# Tuning a minibinder against a 3-keto-disaccharide hydrolase domain

The target was a 3-keto-disaccharide hydrolase domain-containing protein from Cytophagia.

Target sequence: MRILVLIMAALVANTSFAQKNKWVKLFDGKSLEHWYSWNVNDGNSTAGWSVVNGELTTDGKGGDLVTKKEYENFELEFEFKVSPKGNSGVIYKVQDKQKEKEQPYIYGPEYQIIDDVNYPSTPKDVHKTGGNYDVYAPSDLSAVKPAGEWNKGKIKILNNKVEHWLNGKKVIEYEYASPKWVEDIAKSKFKSWPYATPHAKGKISLQGHGDTVWFKNIRIKEL

Starting binder: SLLDEAFKEFLKIFEENGDDPKYQEILFKILEVFRKLLAAQEAADKDDDDDDDDDLKDKKDDR

The two are predicted to dock like this:
């Protein structure tokens, strides 16, 4: 019995190690098996999101699509296209809701996706694509491609060092849960939100914000 | 408010000690307590009804 438990533990450990440092397709153009609809919250439904010609899309009215798995250290790569005047985002460090109507954006930082030019009420720099929404502006405002065109996004988190990349340029770099970060969050609209309590791991959410958005080639590498 | 003032003083302590592994765990627990207290104060100050719960799929003004 003890030898069998040790063998099974070794097998589980090897499987976990083999998954790290490997790219996993979270969306391969066909399957949503890694995702569920946040608002349905049954762990399985993907209502509000569909696959059209290899692209993951929503009209934004069905809420967010969230990963089933939590991630701690990772590189996430994704391509996105937002409708003219549209708004979306990729939220990470998302925690499971504690009240039925809570939305993912109250829990974690957001890689912003928006029509930088034509979104109504012209976005401030801290609200622009690639930034950490309402906390840190992207350092290169020219990196974004227009609404209706594809952009390449990347989020990297390693030991609380966070990077956002947009079309090959690093536009955000910060240290999550550092004293500077705590001060910056305390000065933001998030100071009383669950977002203000840092977490080691969380889910990843594709935001439905009432506008059409498309994603493709979503892959993650746990580090 | 008294809570807001206490939180400002706590942030100074966090700034001075938040990188020290000896204090990190307790400082984050206290930070979470402050967050919950601030949320409760905001809910009491806004104690109305309900509208942002009804508009979850149309939260355009949050962005």
């Amino acid at each position: 019995m003890r030898i069998l438990v040790l063998i099974m533990a070794a097998l589980v450990a090897n499987t976990s190690f083999a998954q790290k440092n490997k790219w996993v397709k979270l969306f391969d153009g066909k399957s949503l098996e890694h995702w569920y609809s946040w608002n349905v919250n049954d762990g399985n439904s993907t209502a509000g999101w569909s696959v059209v010609n290899g692209e993951l899309t929503t009209d934004g009215k069905g809420g967010d699509l969230v990963t089933k798995k939590e991630y701690e250290n990772f590189e996430l790569e994704f391509e996105f296209k937002v409708s003219p005047k549209g708004n979306s985002g990729v939220i990470y460090k998302v925690q499971d809701k504690q009240k039925e109507k809570e939305q993912p954006y109250i829990y974690g930082p957001e890689y912003q996706i928006i029509d930088d030019v034509n979104y109504p009420s012209t976005p401030k720099d801290v609200h622009k694509t690639g930034g950490n929404y309402d906390v840190y502006a992207p350092s290169d405002l020219s990196a974004v491609k227009p609404a209706g065109e594809w952009n390449k996004g990347k989020i990297k988190i390693l030991n609380n060092k966070v990077e956002h990349w947009l079309n090959g340029k690093k536009v955000i770099e910060y240290e999550y849960a550092s004293p500077k970060w705590v001060e910056d969050i305390a000065k933001s609209k998030f100071k009383s939100w669950p977002y203000a309590t840092p977490h080691a791991k969380g889910k990843i959410s594709l935001q439905g914000h009432g506008d059409t958005v498309w994603f493709k080639n979503i892959r993650i590498k746990e580090l | 408010s008294l809570l807001d003032e206490a939180f400002k003083e706590f942030l100074k302590i966090f700034e001075e000690n938040g990188d020290d592994p000896k204090y990190q765990e307790i400082l984050f627990k206290i930070l979470e307590v402050f967050r919950k207290l601030l949320a409760a104060q905001e809910a009491a100050d806004k104690d109305d009804d309900d509208d942002d719960d009804d508009d979850l799929k149309d939260k355009k003004d949050d962005r």

Nothing here was measured; structures and binding effects alike are computational predictions.

## The helices and nearby loops

Computed for L38D, D53I and R63E together: weaker binding than the parent, here the starting binder. The replaced residues had at most grazed the target, and the variant could not be placed reliably, so contacts did not explain the loss.

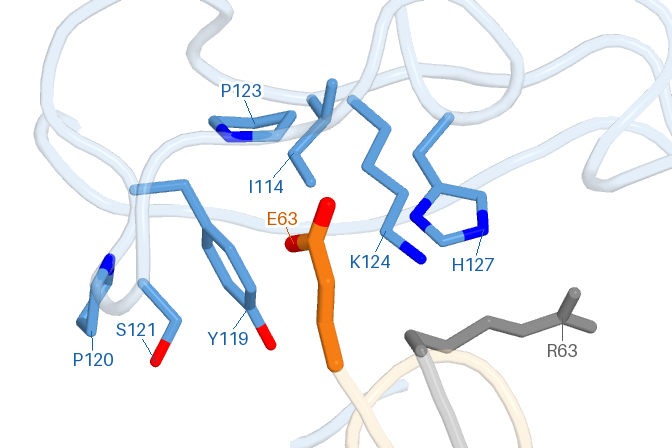
R63E overlaid on the parent's pose near target Y119, K124 and H127, with the old side chain gray, the new one orange and target residues blue. The close-ups each come from a single predicted structure, whose polar contacts are dashed; the text goes by what most predictions agree on, which may be fewer bonds.

The design with D19K, Y23F and D62R was predicted to come out about level with the parent. Binder K19 still rested on target P179 and added a salt bridge to target E175, while positions 23 and 62 made no lasting contact. The pose shifted and binder R35 lost its hydrogen bond to target T197, so gains and losses may have cancelled.

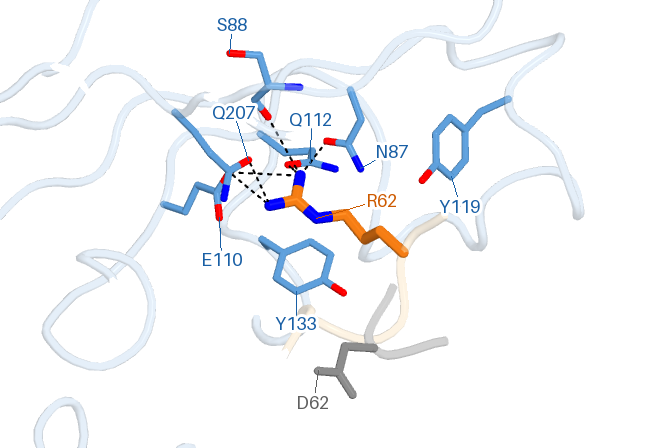
D62R near target E110, Y119 and Y133, with the parent overlaid on the new pose.

The F7Y, R35K and R63A variant lost a great deal of predicted affinity. In the parent, F7 lay against target A186, while R35 stretched across target S192, W193, P194 and A196 and hydrogen-bonded to T197. Lysine lacks arginine's flat guanidinium group and may have fitted less well, but no dependable pose emerged and no change was isolated.

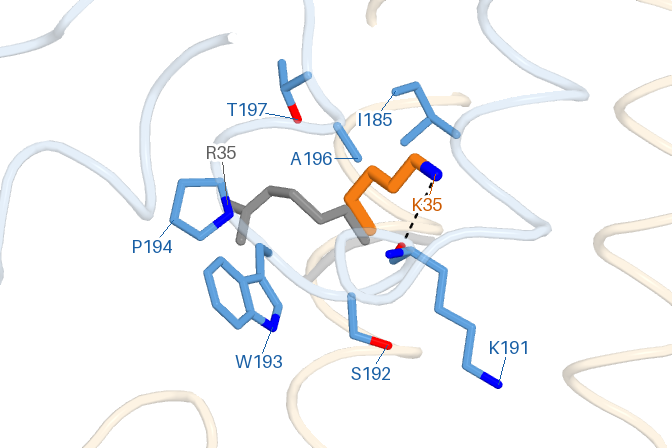
R35K beside target S192, W193, P194 and T197.

Let's talk about F14Y with L31K. The pair badly hurt modelled binding. Binder F14 had covered target P179 and V182, and binder L31 also met V182. The new pose was uncertain, but adding a hydroxyl and a charge to this hydrophobic patch plausibly made it costlier to bury.

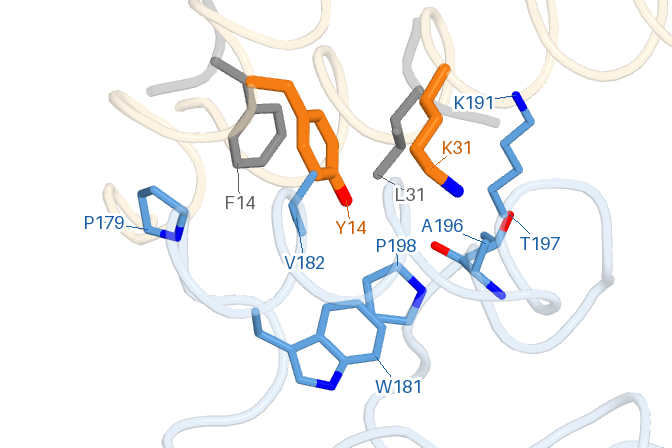
F14Y and L31K overlaid on the parent's pose near target P179, V182 and P198.

For F7E with R35W, the computed result was far weaker binding, with no reliable pose. Glutamate put a charge where a ring had met target A186, and tryptophan replaced the flexible arginine along target S192 to P194 with rigid bulk. Either could have been responsible.

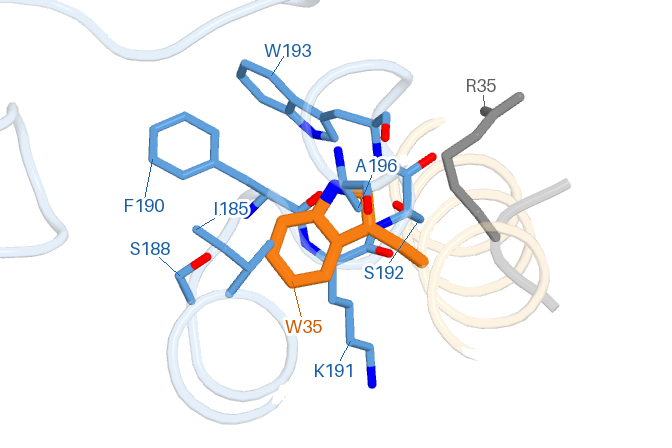
R35W overlaid on the parent's pose near target K191, S192 and W193.

E32L with R35D was expected to finish far behind the parent. Both original residues had touched target T197, and the variant found no convincing placement. Aspartate is much shorter than arginine and opposite in charge, making it a reasonable suspect, though E32L may have contributed.

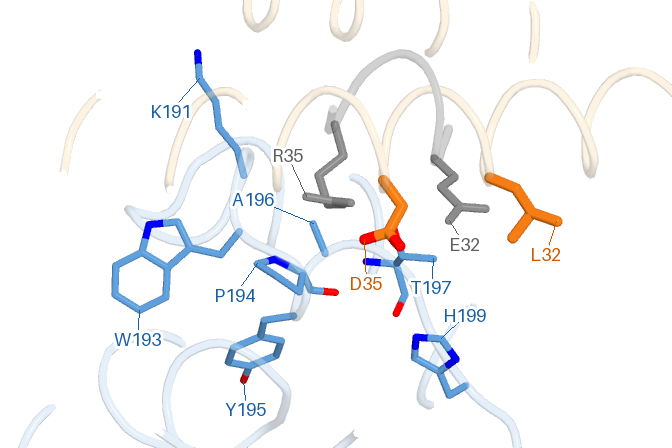
R35D and E32L overlaid on the parent's pose near target W193, P194 and T197.

## The tail and the charged helix positions

The D62M variant roughly kept its predicted affinity. Aspartate had brushed target Y133 and K189, and methionine brushed only Y133, suggesting that this tail position contributed little. The starting binder remained the parent.

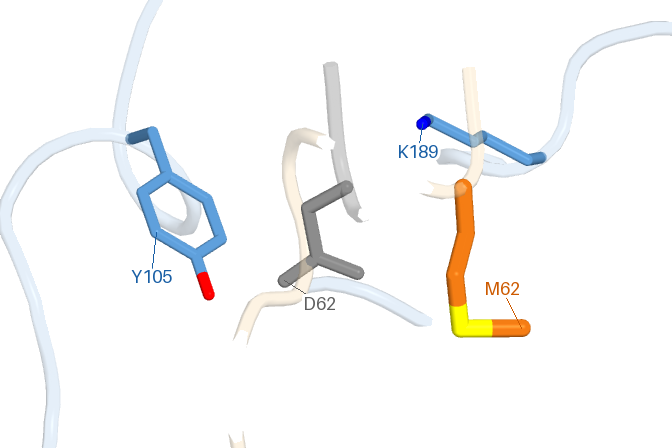
D62M near target Y105 and K189.

Now take E15K with K59S. This design helped predicted binding and became the parent. Binder E15 had sat near the like charge of target E183, so lysine probably relieved a repulsion, although it only skimmed that residue. Binder position 59 left target Y105 for light contact with Y133 and K189. Neither change could be credited alone.

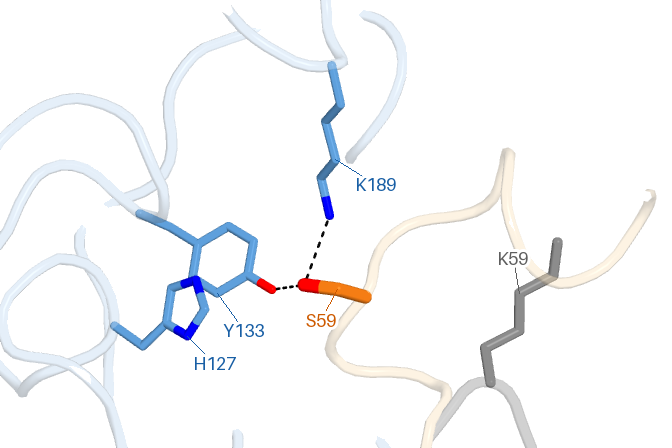
K59S near target Y133 and K189, with the previous parent overlaid on the new pose.

Computed binding for A39T, D58N and K60M was far weaker than the new parent's. Binder K60 had occupied a polar pocket on the target, forming a salt bridge with E110 and hydrogen bonds to N87, Q112, Q207 and the S88 backbone. Methionine, lacking the charged amine, contacted only target H209, which probably explained much of the drop. Binder N58 also lost a faint contact with target Y105, and a new hydrogen bond from binder T39 to the target's S192 backbone did not compensate.

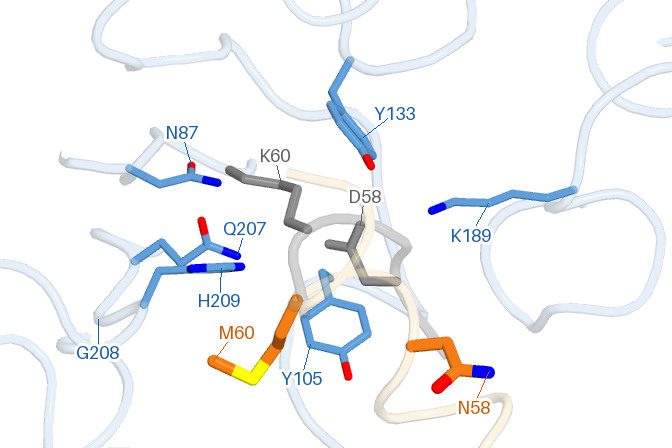
K60M and D58N near target N87, Y105, Q207 and H209.

R35E alone was predicted to fall behind the parent. Glutamate retained the contacts with target S192, W193 and P194 and the hydrogen bond to T197, but left A196, while binder K60 slipped off target H209. With so much preserved, arginine's charge or length may have mattered more than any single contact.

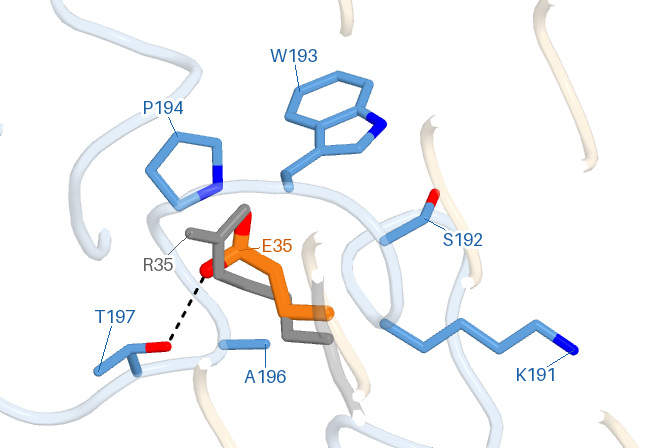
R35E beside target S192, W193, A196 and T197.

The E32D variant gained predicted affinity and was carried forward. Glutamate had merely leaned on target T197, whereas aspartate also hydrogen-bonded to it, presumably because the shorter side chain positioned its carboxylate better. Binder R35 gave up target A196 and its own bond to T197, so those contacts appeared dispensable here.

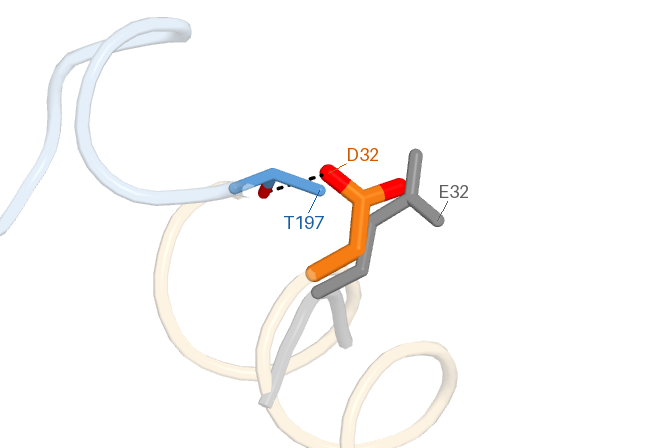
E32D beside target T197.

Consider L38E with K60Y. Together they hurt modelled binding. Binder E38 gained a salt bridge to target K191, but binder Y60 abandoned the polar pocket for the target's K124, H127 and the backbone of S121 and T122, and the pose shifted. The new interactions probably could not repay the loss of lysine's network.

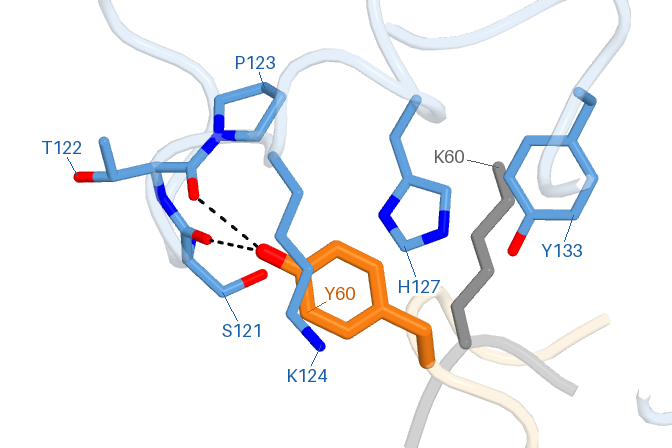
K60Y near target S121, T122, K124 and H127, with the parent overlaid on the new pose.

## The middle of the tail and the start of helix 2

The computation for Q24R, L56Y and S59K gave essentially unaltered binding. Binder R24 gained a hydrogen bond to the target's A177 backbone, and position 56 went from grazing target K101 to lying on I106, W193 and P194. Position 59 meanwhile lost its packing against target Y105 and W193, perhaps offsetting those gains.

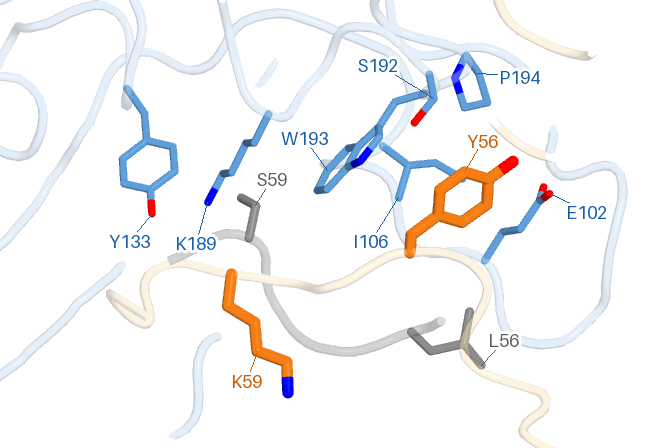
S59K and L56Y near target I106, Y133, K189 and W193.

K57W was expected to come out about even with the parent. Lysine had had no consistent partner, whereas tryptophan settled on target I106, W193 and P194. Binder R63 also gained a salt bridge to target E110, while binder K60 stopped packing against target Y133. The contacts alone did not explain the lack of benefit.

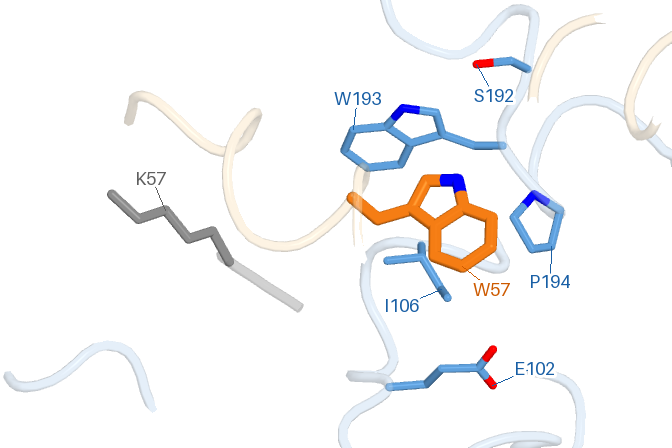
K57W near target I106, W193 and P194, with the parent overlaid on the new pose.

The D19Q, F28W and L56I variant held about the same predicted affinity. Binder Q19 added target S178 to its P179 contact, and binder W28 extended from target A177 and P198 to H199. However, binder I56 had no steady partner and L11 lost target A186, so the changes may simply have redistributed the packing.

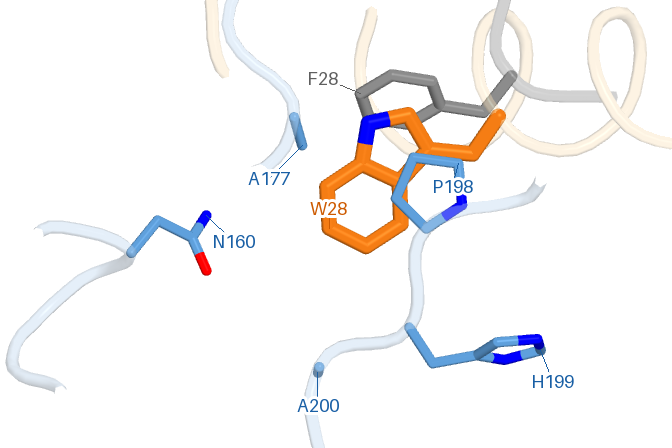
F28W beside target A177, P198 and H199.

Let's look at F7Y, F28I and D51E. The combination helped predicted binding and became the parent. Binder Y7 stayed on target A186, the smaller I28 kept target P198 but released A177, and position 51 remained unengaged. These contacts did not reveal the source of the gain. Since F7Y was tolerated here, R35K became the likelier cause of the earlier loss involving both.

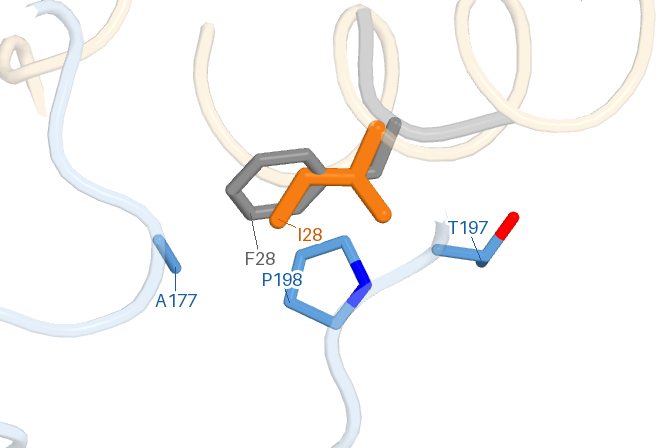
F28I near target A177, T197 and P198.

Computed for D53I alone: practically unchanged binding. Neither side chain held a steady contact with the target, which was probably why exchanging a charge for a hydrophobic group mattered so little.

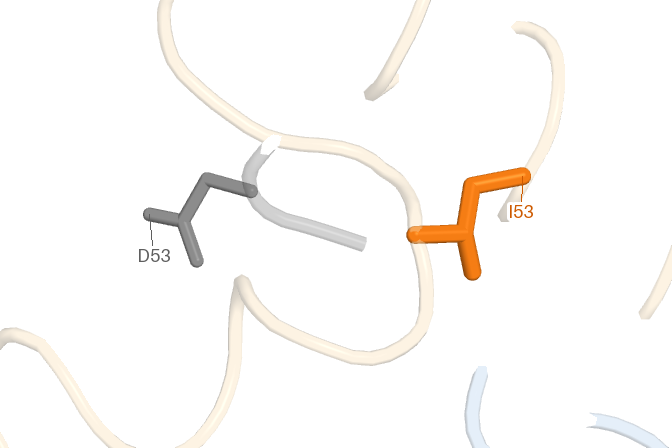
D53I with the parent overlaid on the new pose and no target residue close enough to draw.

The design with Q24R, K46M and K57W was predicted to end up roughly level with the parent. Binder position 24 traded a light touch on target A177 for a salt bridge to E175, and position 46 stayed out of contact. Binder W57 covered target I106, W193 and P194 but lacked the backbone hydrogen bond K57 had made to target Y105, possibly an even exchange.

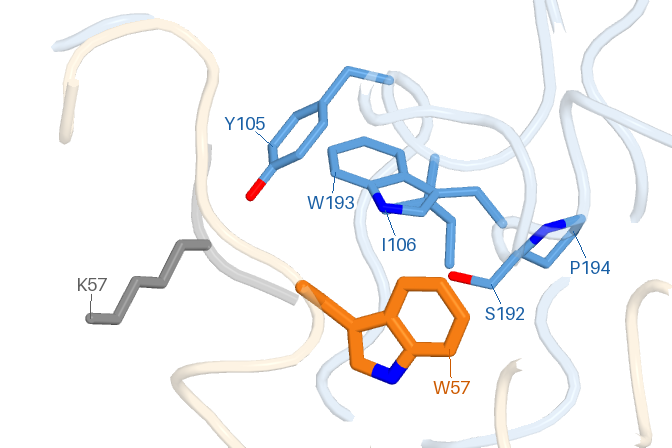
K57W near target Y105, I106, W193 and P194.

## The whole interface

The best design carried F7Y, E15K, F28I, E32D, D51E and K59S. It was predicted to bind far better than the start, with a confidently modelled interface.

Final binder: SLLDEAYKEFLKIFKENGDDPKYQEILIKILDVFRKLLAAQEAADKDDDDEDDDDLKDSKDDR

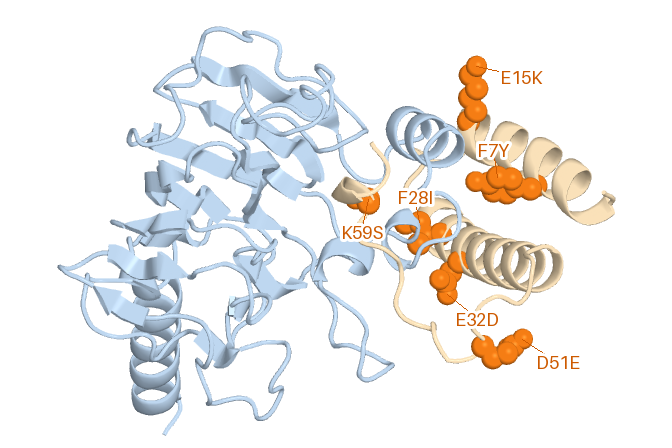
The final complex, with the target pale blue, the binder pale orange and side chains that differ from the start as orange spheres.

Along the helices, the predictions favored hydrophobic binder residues L11, F14, I28 and L31 over target P179, V182, A186 and P198, with an aromatic ring at binder position 7. Beside them, they favored arginine at 35 along target S192 to P194, and a short hydrogen-bonding aspartate at 32 facing target T197. Avoiding an acid at 15, near target E183, also appeared useful, though that change was never isolated.

In the tail, the predictions favored lysine at 60, reaching into the polar pocket around target E110. Extra aromatic packing at binder positions 56 or 57 brought no clear advantage. The changes they argued against were replacing R35 and, judging from combined changes, replacing K60 or putting charge into the hydrophobic face.